# Substitutions in a minibinder against a Gloeothece response regulator

The target is a response regulator receiver protein from Gloeothece.

Target sequence: MFAEVEDLTARKLLMVDDDLAICEVVKGALEDLAGWEVMTINSPQQGLVEVVRQQIDALILDLRMPQIDGLAFLRELKQNPNNPSIPVILLTAETGLPNGGCLAQLGVVGVIGKPFNAILLHRQIMALLGWA

Starting binder: DRIIIRDMRELADGVYLVVVQRDTDDPGMVELRGRIFVHEVDPKTGEISFRVYRRRRKVPVDADKEKIVREIIDELKAEYEEDKARRAAQ

Folding the sequences together gives this model.
């Protein structure tokens, strides 16, 4: 079975998640199937630094990290007016999220559950971000 | 730089196979990359685990890519099954 993949726009994503295995899955799937550059960060503190230093098209963020929860990470990111406005996709197993208005104020454009379909992940992200 | 999908299938619930072809710095060579992605949910705890198996080969642009892709898939499946058996024995 052969297909040619043409990505209309090169994309750079930042993923912040402390689980090394999920980072490998997401990075591998998105690089192979969409041709995007995915930078993975396993430390929330480094995530806050790198989101400012890199030109990021989207942030993929897990809500549960040992040092700072994902919502607190987003609030901290939003407190600095010099930070770019970056669309955020939550990648999480969590239920009971804040309502959509609260999430939208933090830049969240969608939520993708764990587990996810690795060969469809890029399409889910494209749909949420309007890339395609 | 183009990405050619050579195979893309769900082998089982939570088990995904992808084989792609990428260009290399050497115009006479391409790279074939195979991966198996595994997502497992512990039925008792609900905890989710992830694993990735991978193979890469640089091959001439005129090589029999269909044969090499089949070899990569066979190797990946063998590694996955061996690891699965080893984990089940623990």
């Amino acid at each position: 079975m052969f297909a040619e993949v043409e990505d209309l726009t090169a994309r750079k994503l930042l993923m912040v998640d402390d689980d090394l295995a999920i980072c490998e899955v997401v990075k591998g799937a998105l690089e192979d199937l969409a041709g995007w550059e995915v930078m993975t960060i396993n430390s929330p503190q480094q995530g806050l630094v790198e989101v400012v230093r890199q030109q990021i098209d989207a942030l993929i963020l897990d809500l549960r990290m040992p040092q700072i929860d994902g919502l607190a990470f987003l609030r901290e990111l939003k407190q600095n007016p010099n930070n770019p406005s970056i669309p955020v996709i939550l990648l999480t197993a969590e239920t009971g999220l804040p309502n959509g208005g609260c999430l939208a104020q933090l830049g969240v454009v969608g939520v993708i559950g764990k587990p996810f379909n690795a060969i469809l992940l890029h399409r889910q992200i494209m749909a949420l971000l309007g890339w395609a | 730089d183009r990405i050619i999908i050579r195979d893309m299938r769900e082998l089982a619930d939570g088990v995904y196979l992808v084989v792609v072809q990428r260009d290399t710095d050497d115009p006479g060579m391409v790279e074939l990359r195979g991966r198996i992605f595994v997502h497992e949910v512990d039925p008792k705890t609900g905890e989710i685990s992830f694993r990735v198996y991978r193979r890469r080969r640089k091959v001439p642009v005129d090589a029999d890519k269909e044969k090499i892709v089949r070899e990569i898939i066979d190797e990946l499946k063998a590694e996955y099954e061996e690891d699965k058996a080893r984990r089940a024995a623990q």

Every structure and binding outcome described here is a computational prediction, not a measurement.

## Mutant 1: R to K at position 2, E to R at position 10

In the binder's first strand, R2 grazes the target's E6, and E10 grazes its N117 and I119. True or false: this mutant is predicted to outperform the starting design.

Result: False, it is predicted to underperform, and both substitutions are dropped. K2 forms a backbone hydrogen bond to the target's D7, while R10 only brushes I119. These contacts do not explain the decline.

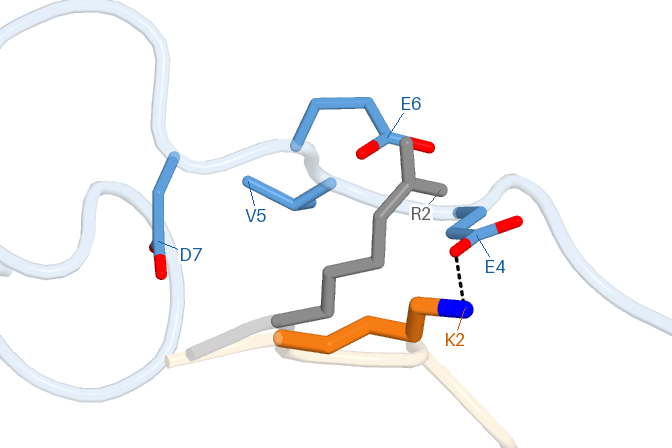
R to K at position 2 near the target's E6 and D7, with the old side chain gray, the new one orange and target residues blue. Throughout, dashed lines are the polar contacts of just the one model drawn; the description keeps to bonds found in a majority of the models.

## Mutant 2: R to Y at position 6, F to Q at position 50

The binder's R6 rests on the target's F2, and F50, in the fourth strand, lies against its A21, I22, V25 and K114. Do these substitutions tend to improve or spoil predicted binding?

Result: They improve it, making this the best design so far. Y6 only skims the target's M1 and F2. Q50 keeps A21 and I22 and hydrogen-bonds to D19. A polar tip may suit this border between greasy and charged surface, though neither substitution is isolated.

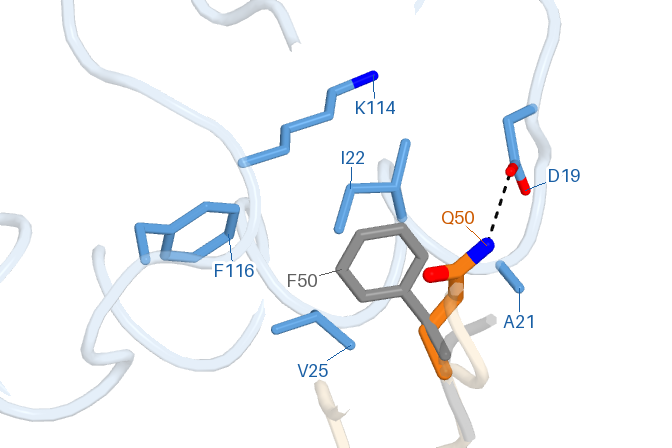
F to Q at position 50, with the target's D19, A21, I22 and V25.

## Mutant 3: R to Q at position 9, V to H at position 18, Q to L at position 50

The binder's R9 grazes the target's I119, V18 in the second strand meets D32 and L33, and Q50 bonds to D19. What would you expect from these substitutions?

Result: Expect much weaker binding, so none is kept. Q9 still grazes I119 and H18 gains a hydrogen bond to D32, but L50 cannot bond to D19, and the binder loses packing on K114 and P115. The missing bond or a crowded histidine could be responsible.

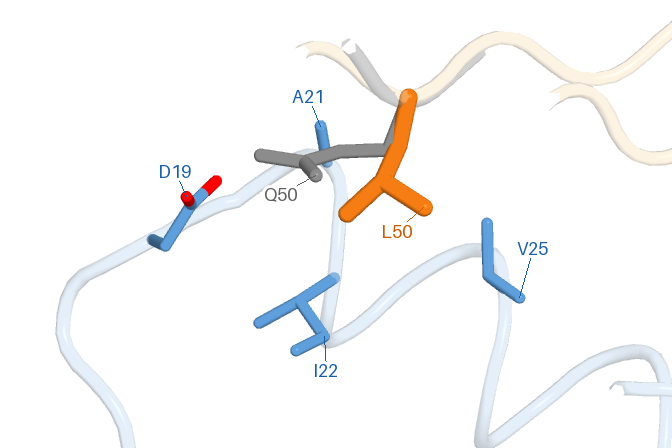
Q to L at position 50, with the target's D19, A21 and I22.

## Mutant 4: H to Q at position 39

The binder's H39, in the third strand, touches the target's I22, P115 and F116 and hydrogen-bonds to the F116 backbone. True or false: glutamine is predicted to outperform it.

Result: False, the two roughly tie, and H39 stays. Q39 loses I22 but preserves the other contacts, including the hydrogen bond, which probably matters more than the ring.

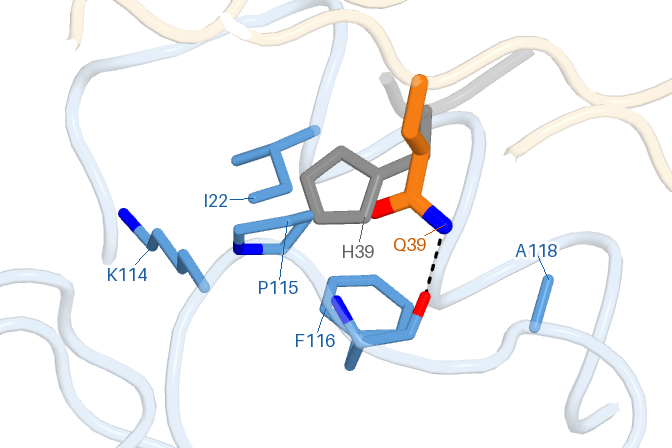
H to Q at position 39, with the target's I22, P115 and F116.

## Mutant 5: Q to Y at position 50

The binder's Q50 bonds to the target's D19 and lies against A21 and I22. Does tyrosine help or hurt the modelled binding?

Result: It helps, and this becomes the best design so far. Y50 gives up the D19 bond but adds the target's V25 and F116 to its contacts. Broader hydrophobic coverage seems to outweigh the bond, and the hydroxyl keeps a polar tip that phenylalanine and leucine lack.

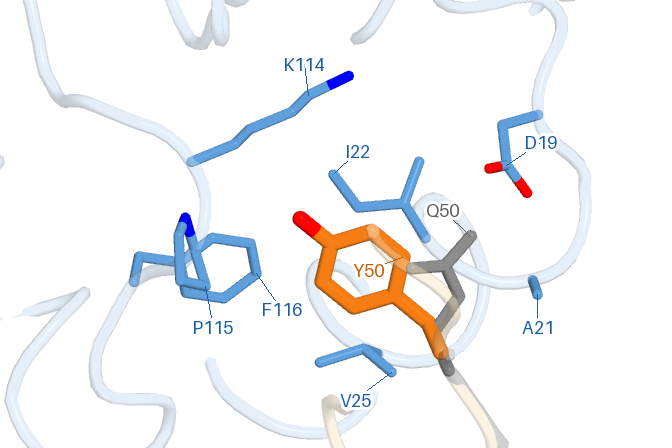
Q to Y at position 50, with the target's A21, I22, V25 and F116.

## Mutant 6: I to T at position 5, M to A at position 8

The binder's I5 pairs backbone to backbone with the target's E4 and touches E6 and L33, while M8 covers L33 and I119. What would you expect with smaller side chains?

Result: Expect roughly unchanged binding, so neither is adopted. T5 retains only the backbone bond, and A8 only I119. New binder contacts with the target's M1 and V5 may offset the lost packing.

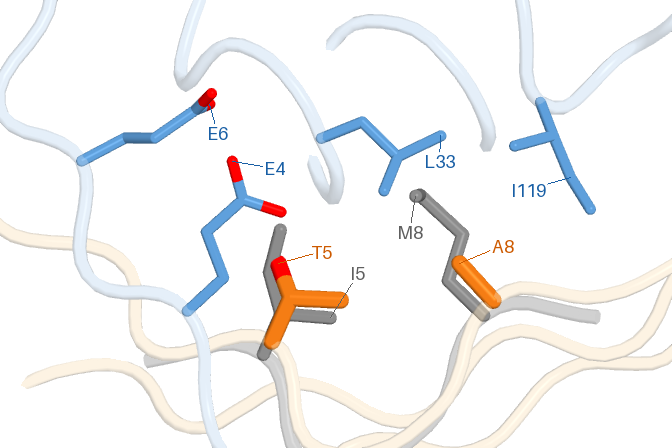
I to T at position 5 and M to A at position 8, with the target's E4, L33 and I119.

## Mutant 7: I to T at position 5, A to V at position 78

The binder's I5 meets the target's E4, E6 and L33, whereas A78, in the binder's helix, has no lasting target contact. True or false: this pair is predicted to beat the best design so far.

Result: False, they come out about level, and the pair is set aside. T5 keeps the E4 backbone bond, and V78 stays off the interface, where it presumably matters little.

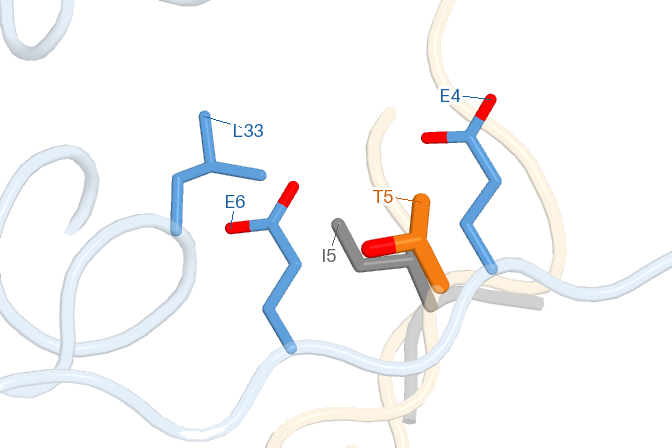
I to T at position 5, with the target's E4, E6 and L33.

## Mutant 8: Y to F at position 6, R to G at position 9

The binder's Y6 now pairs with the backbone of the target's F2 and rests on A3, and R9 grazes I119. Is predicted binding improved or spoiled?

Result: Seemingly neither, so Y6 and R9 remain. Phenylalanine merely brushes the target's M1 and F2, and glycine still grazes I119. The tyrosine hydroxyl and the arginine side chain both appear dispensable.

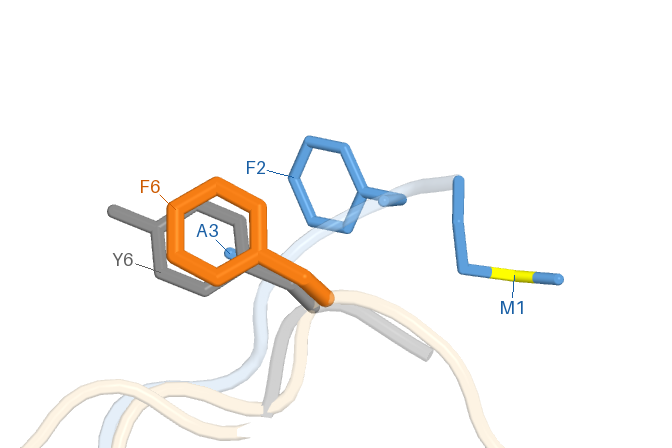
Y to F at position 6, with the target's M1, F2 and A3.

## Mutant 9: I to T at position 5

The binder's I5 bonds to the backbone of the target's E4 and leans on E6 and L33. What would you expect from threonine alone?

Result: Expect about the same binding, and I5 stays. T5 sheds the packing but holds the backbone bond. Both residues favor strands, and strand pairing seems to count for more here than a greasy side chain.

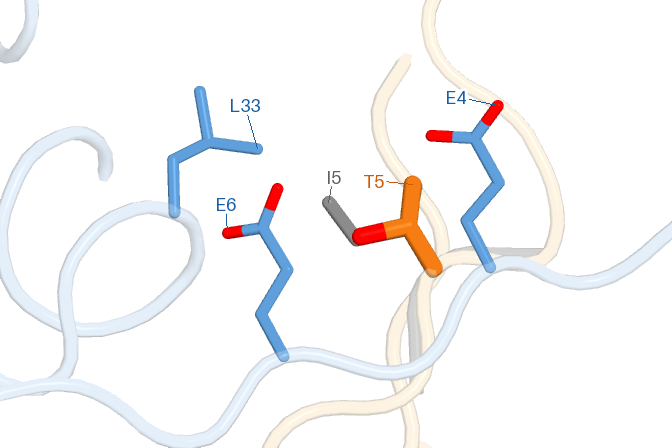
I to T at position 5, beside the target's E4, E6 and L33.

## Mutant 10: I to T at position 5, R to M at position 22, V to P at position 52

The binder's I5 pairs with the target's E4, R22 hydrogen-bonds to the E31 backbone, and V52, in the fourth strand, sits on E24 and V25. True or false: this mutant is predicted to outperform the best design so far.

Result: False, it is predicted to fall far behind and is discarded. T5 keeps its pairing, M22 trades the hydrogen bond for contact with D32, and P52 keeps valine's partners. Threonine alone is neutral, so suspicion falls on the lost bond or on proline, which lacks the backbone NH a sheet relies on.

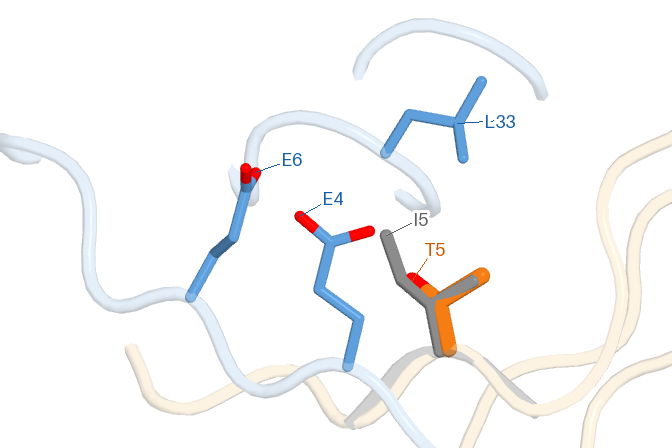
I to T at position 5, shown against the target's E4, E6 and L33.

## Mutant 11: V to I at position 18, V to L at position 69

The binder's V18 touches the target's L33, and V69, in the helix, touches M1. Do slightly larger side chains improve or spoil predicted binding?

Result: They seem to do neither, and both valines stay. I18 reaches D32 as well as L33, while L69 loses steady contact with the target. The changes may cancel, or both may be minor.

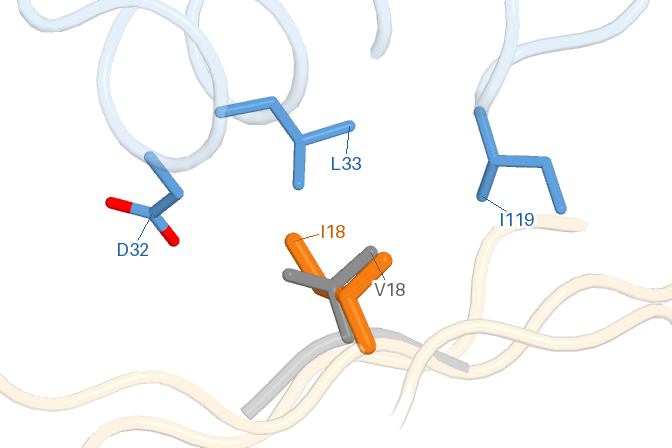
V to I at position 18, with the target's D32 and L33.

## Mutant 12: R to M at position 35, H to Q at position 39

The binder's R35 lies over the target's G28 and forms a salt bridge with D32, while H39 touches P115 and bonds to F116. What would you expect from this pair?

Result: Expect weaker binding, so it is dropped. M35 touches D32 without a charge to pair with it, Q39 keeps only its hydrogen bond, and binder I5 loses its pairing with E4. Since Q39 alone is neutral in an earlier design, the lost salt bridge is the likelier cause.

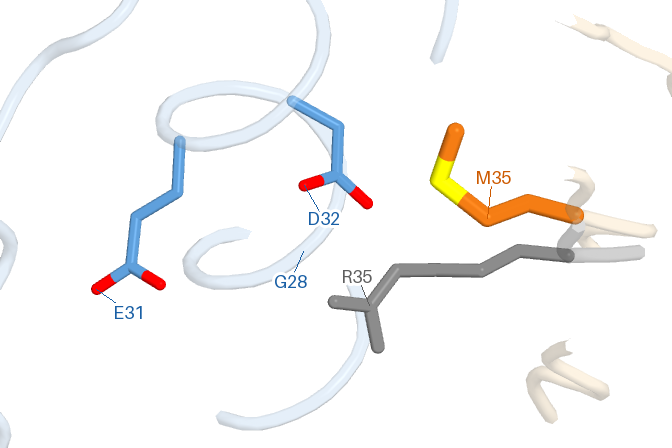
R to M at position 35, with the target's G28 and D32.

## Mutant 13: E to W at position 10, Y to F at position 16, F to L at position 37

The binder's E10 grazes the target's I119, Y16 covers N117, A118 and I119, and F37 spans V25, G28, A29 and A118. True or false: this mutant is predicted to bind better.

Result: False, it is predicted to do far worse and is discarded. The model cannot place the binder reliably, so no new contacts can be read. Leucine may underfill the patch beneath F37, but the missing hydroxyl or the bulky tryptophan could also be to blame.

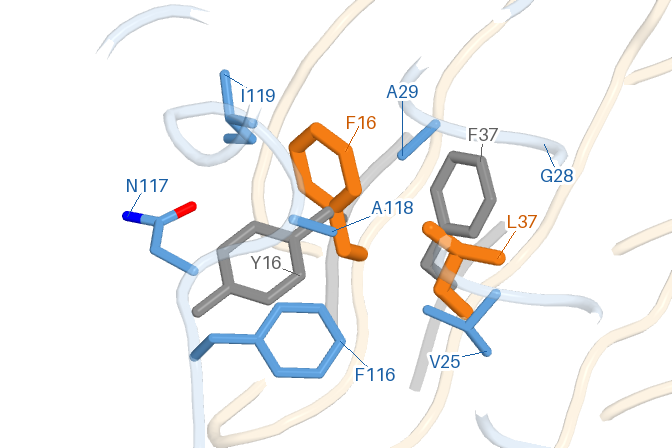
F to L at position 37 and Y to F at position 16, with the target's V25, A29, A118 and I119.

## Mutant 14: I to V at position 3, V to E at position 69

The binder's I3 pairs with the backbone of the target's E6 and touches D32 and A34, and V69 rests on M1. Do these substitutions help or hurt predicted binding?

Result: Apparently neither, and they are not kept. V3 shifts to the target's L8, and E69 only skims M1. A new backbone bond between binder D1 and L8 may replace the lost pairing.

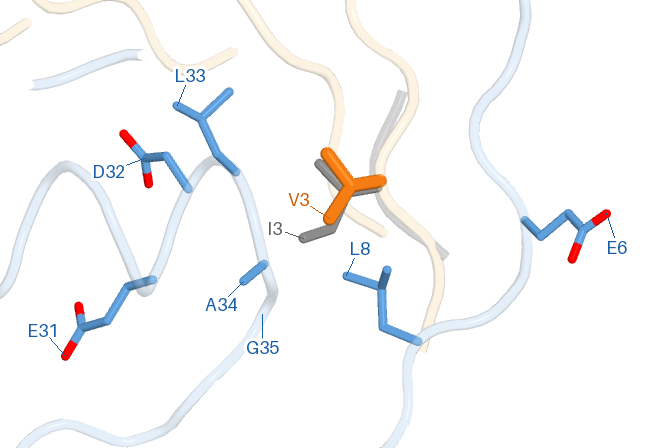
I to V at position 3, with the target's E6, L8, D32 and A34.

## Mutant 15: D to Q at position 1, I to D at position 5, V to S at position 18

The binder's D1 has no stable target contact, I5 meets the target's E4, E6 and L33, and V18 touches L33. What would you expect from these substitutions?

Result: Expect stronger binding, making this the best design so far. Q1 makes backbone hydrogen bonds with the target's D7 and L8 and nestles against A10 and G35. D5 keeps the E4 pairing despite their like charges, and S18 still touches L33. Extended strand pairing is a plausible reason, though no substitution is isolated.

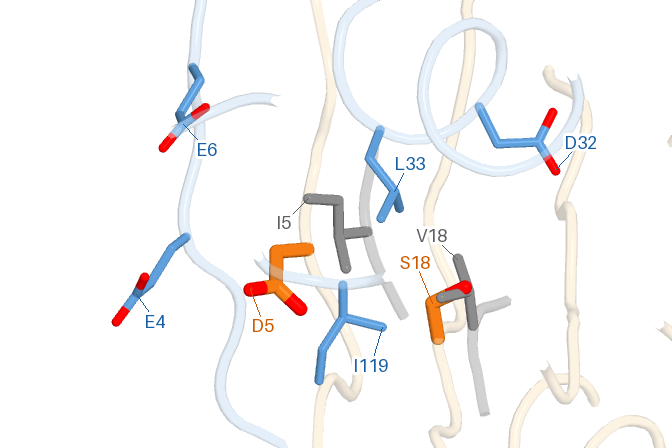
I to D at position 5 and V to S at position 18, with the target's E4 and L33.

## Mutant 16: I to Y at position 4

The binder's I4 lies against the target's V5. True or false: tyrosine is predicted to outperform it.

Result: False, the two roughly tie, and I4 stays. Y4 reaches A3 as well as V5, but extra contact with this probably exposed segment seems to add little.

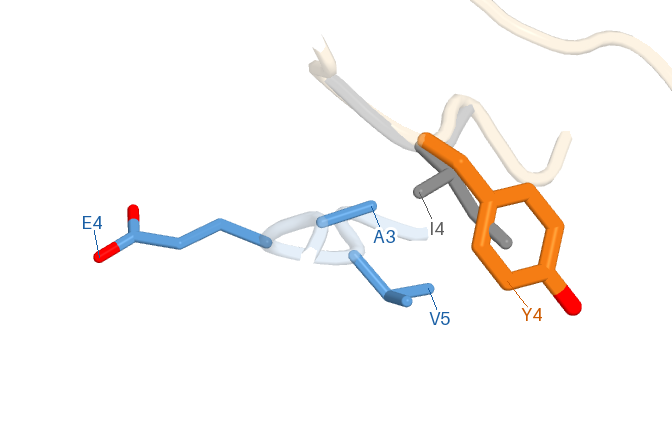
I to Y at position 4, with the target's A3 and V5.

## What the predictions favor

Mutant 15 is the best design overall and is predicted to bind far better than the start, with a confidently modelled interface. It carries Q1, D5, Y6, S18 and Y50.

Final binder: QRIIDYDMRELADGVYLSVVQRDTDDPGMVELRGRIFVHEVDPKTGEISYRVYRRRRKVPVDADKEKIVREIIDELKAEYEEDKARRAAQ

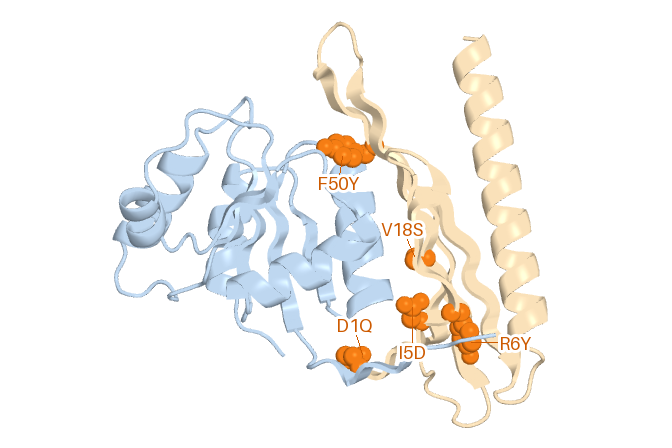
The final complex, with the target pale blue, the binder pale orange and side chains that differ from the start as orange spheres.

The predictions favor a binder whose first strand pairs with the target's E4, E6 and L8 through positions 5, 3 and 1. Backbone bonds seem to matter more there than side-chain bulk.

The rest of the sheet covers the target's hydrophobic surface with aromatics: Y50 on A21 and I22, F37 on V25, A29 and A118, and Y16 on N117 and I119. Tyrosine at position 50 is the only gain shown by a single substitution. Around these, the models favor a positive charge at binder position 35 for the target's D32, a hydrogen-bonding histidine or glutamine at 39 for the F116 backbone, and a small or aliphatic residue at 18 beside L33.

Changes to avoid, each seen only in combination, include removing the arginine at binder position 22 or 35, proline at 52, histidine at 18, leucine at 50, and altering F37 and Y16 together.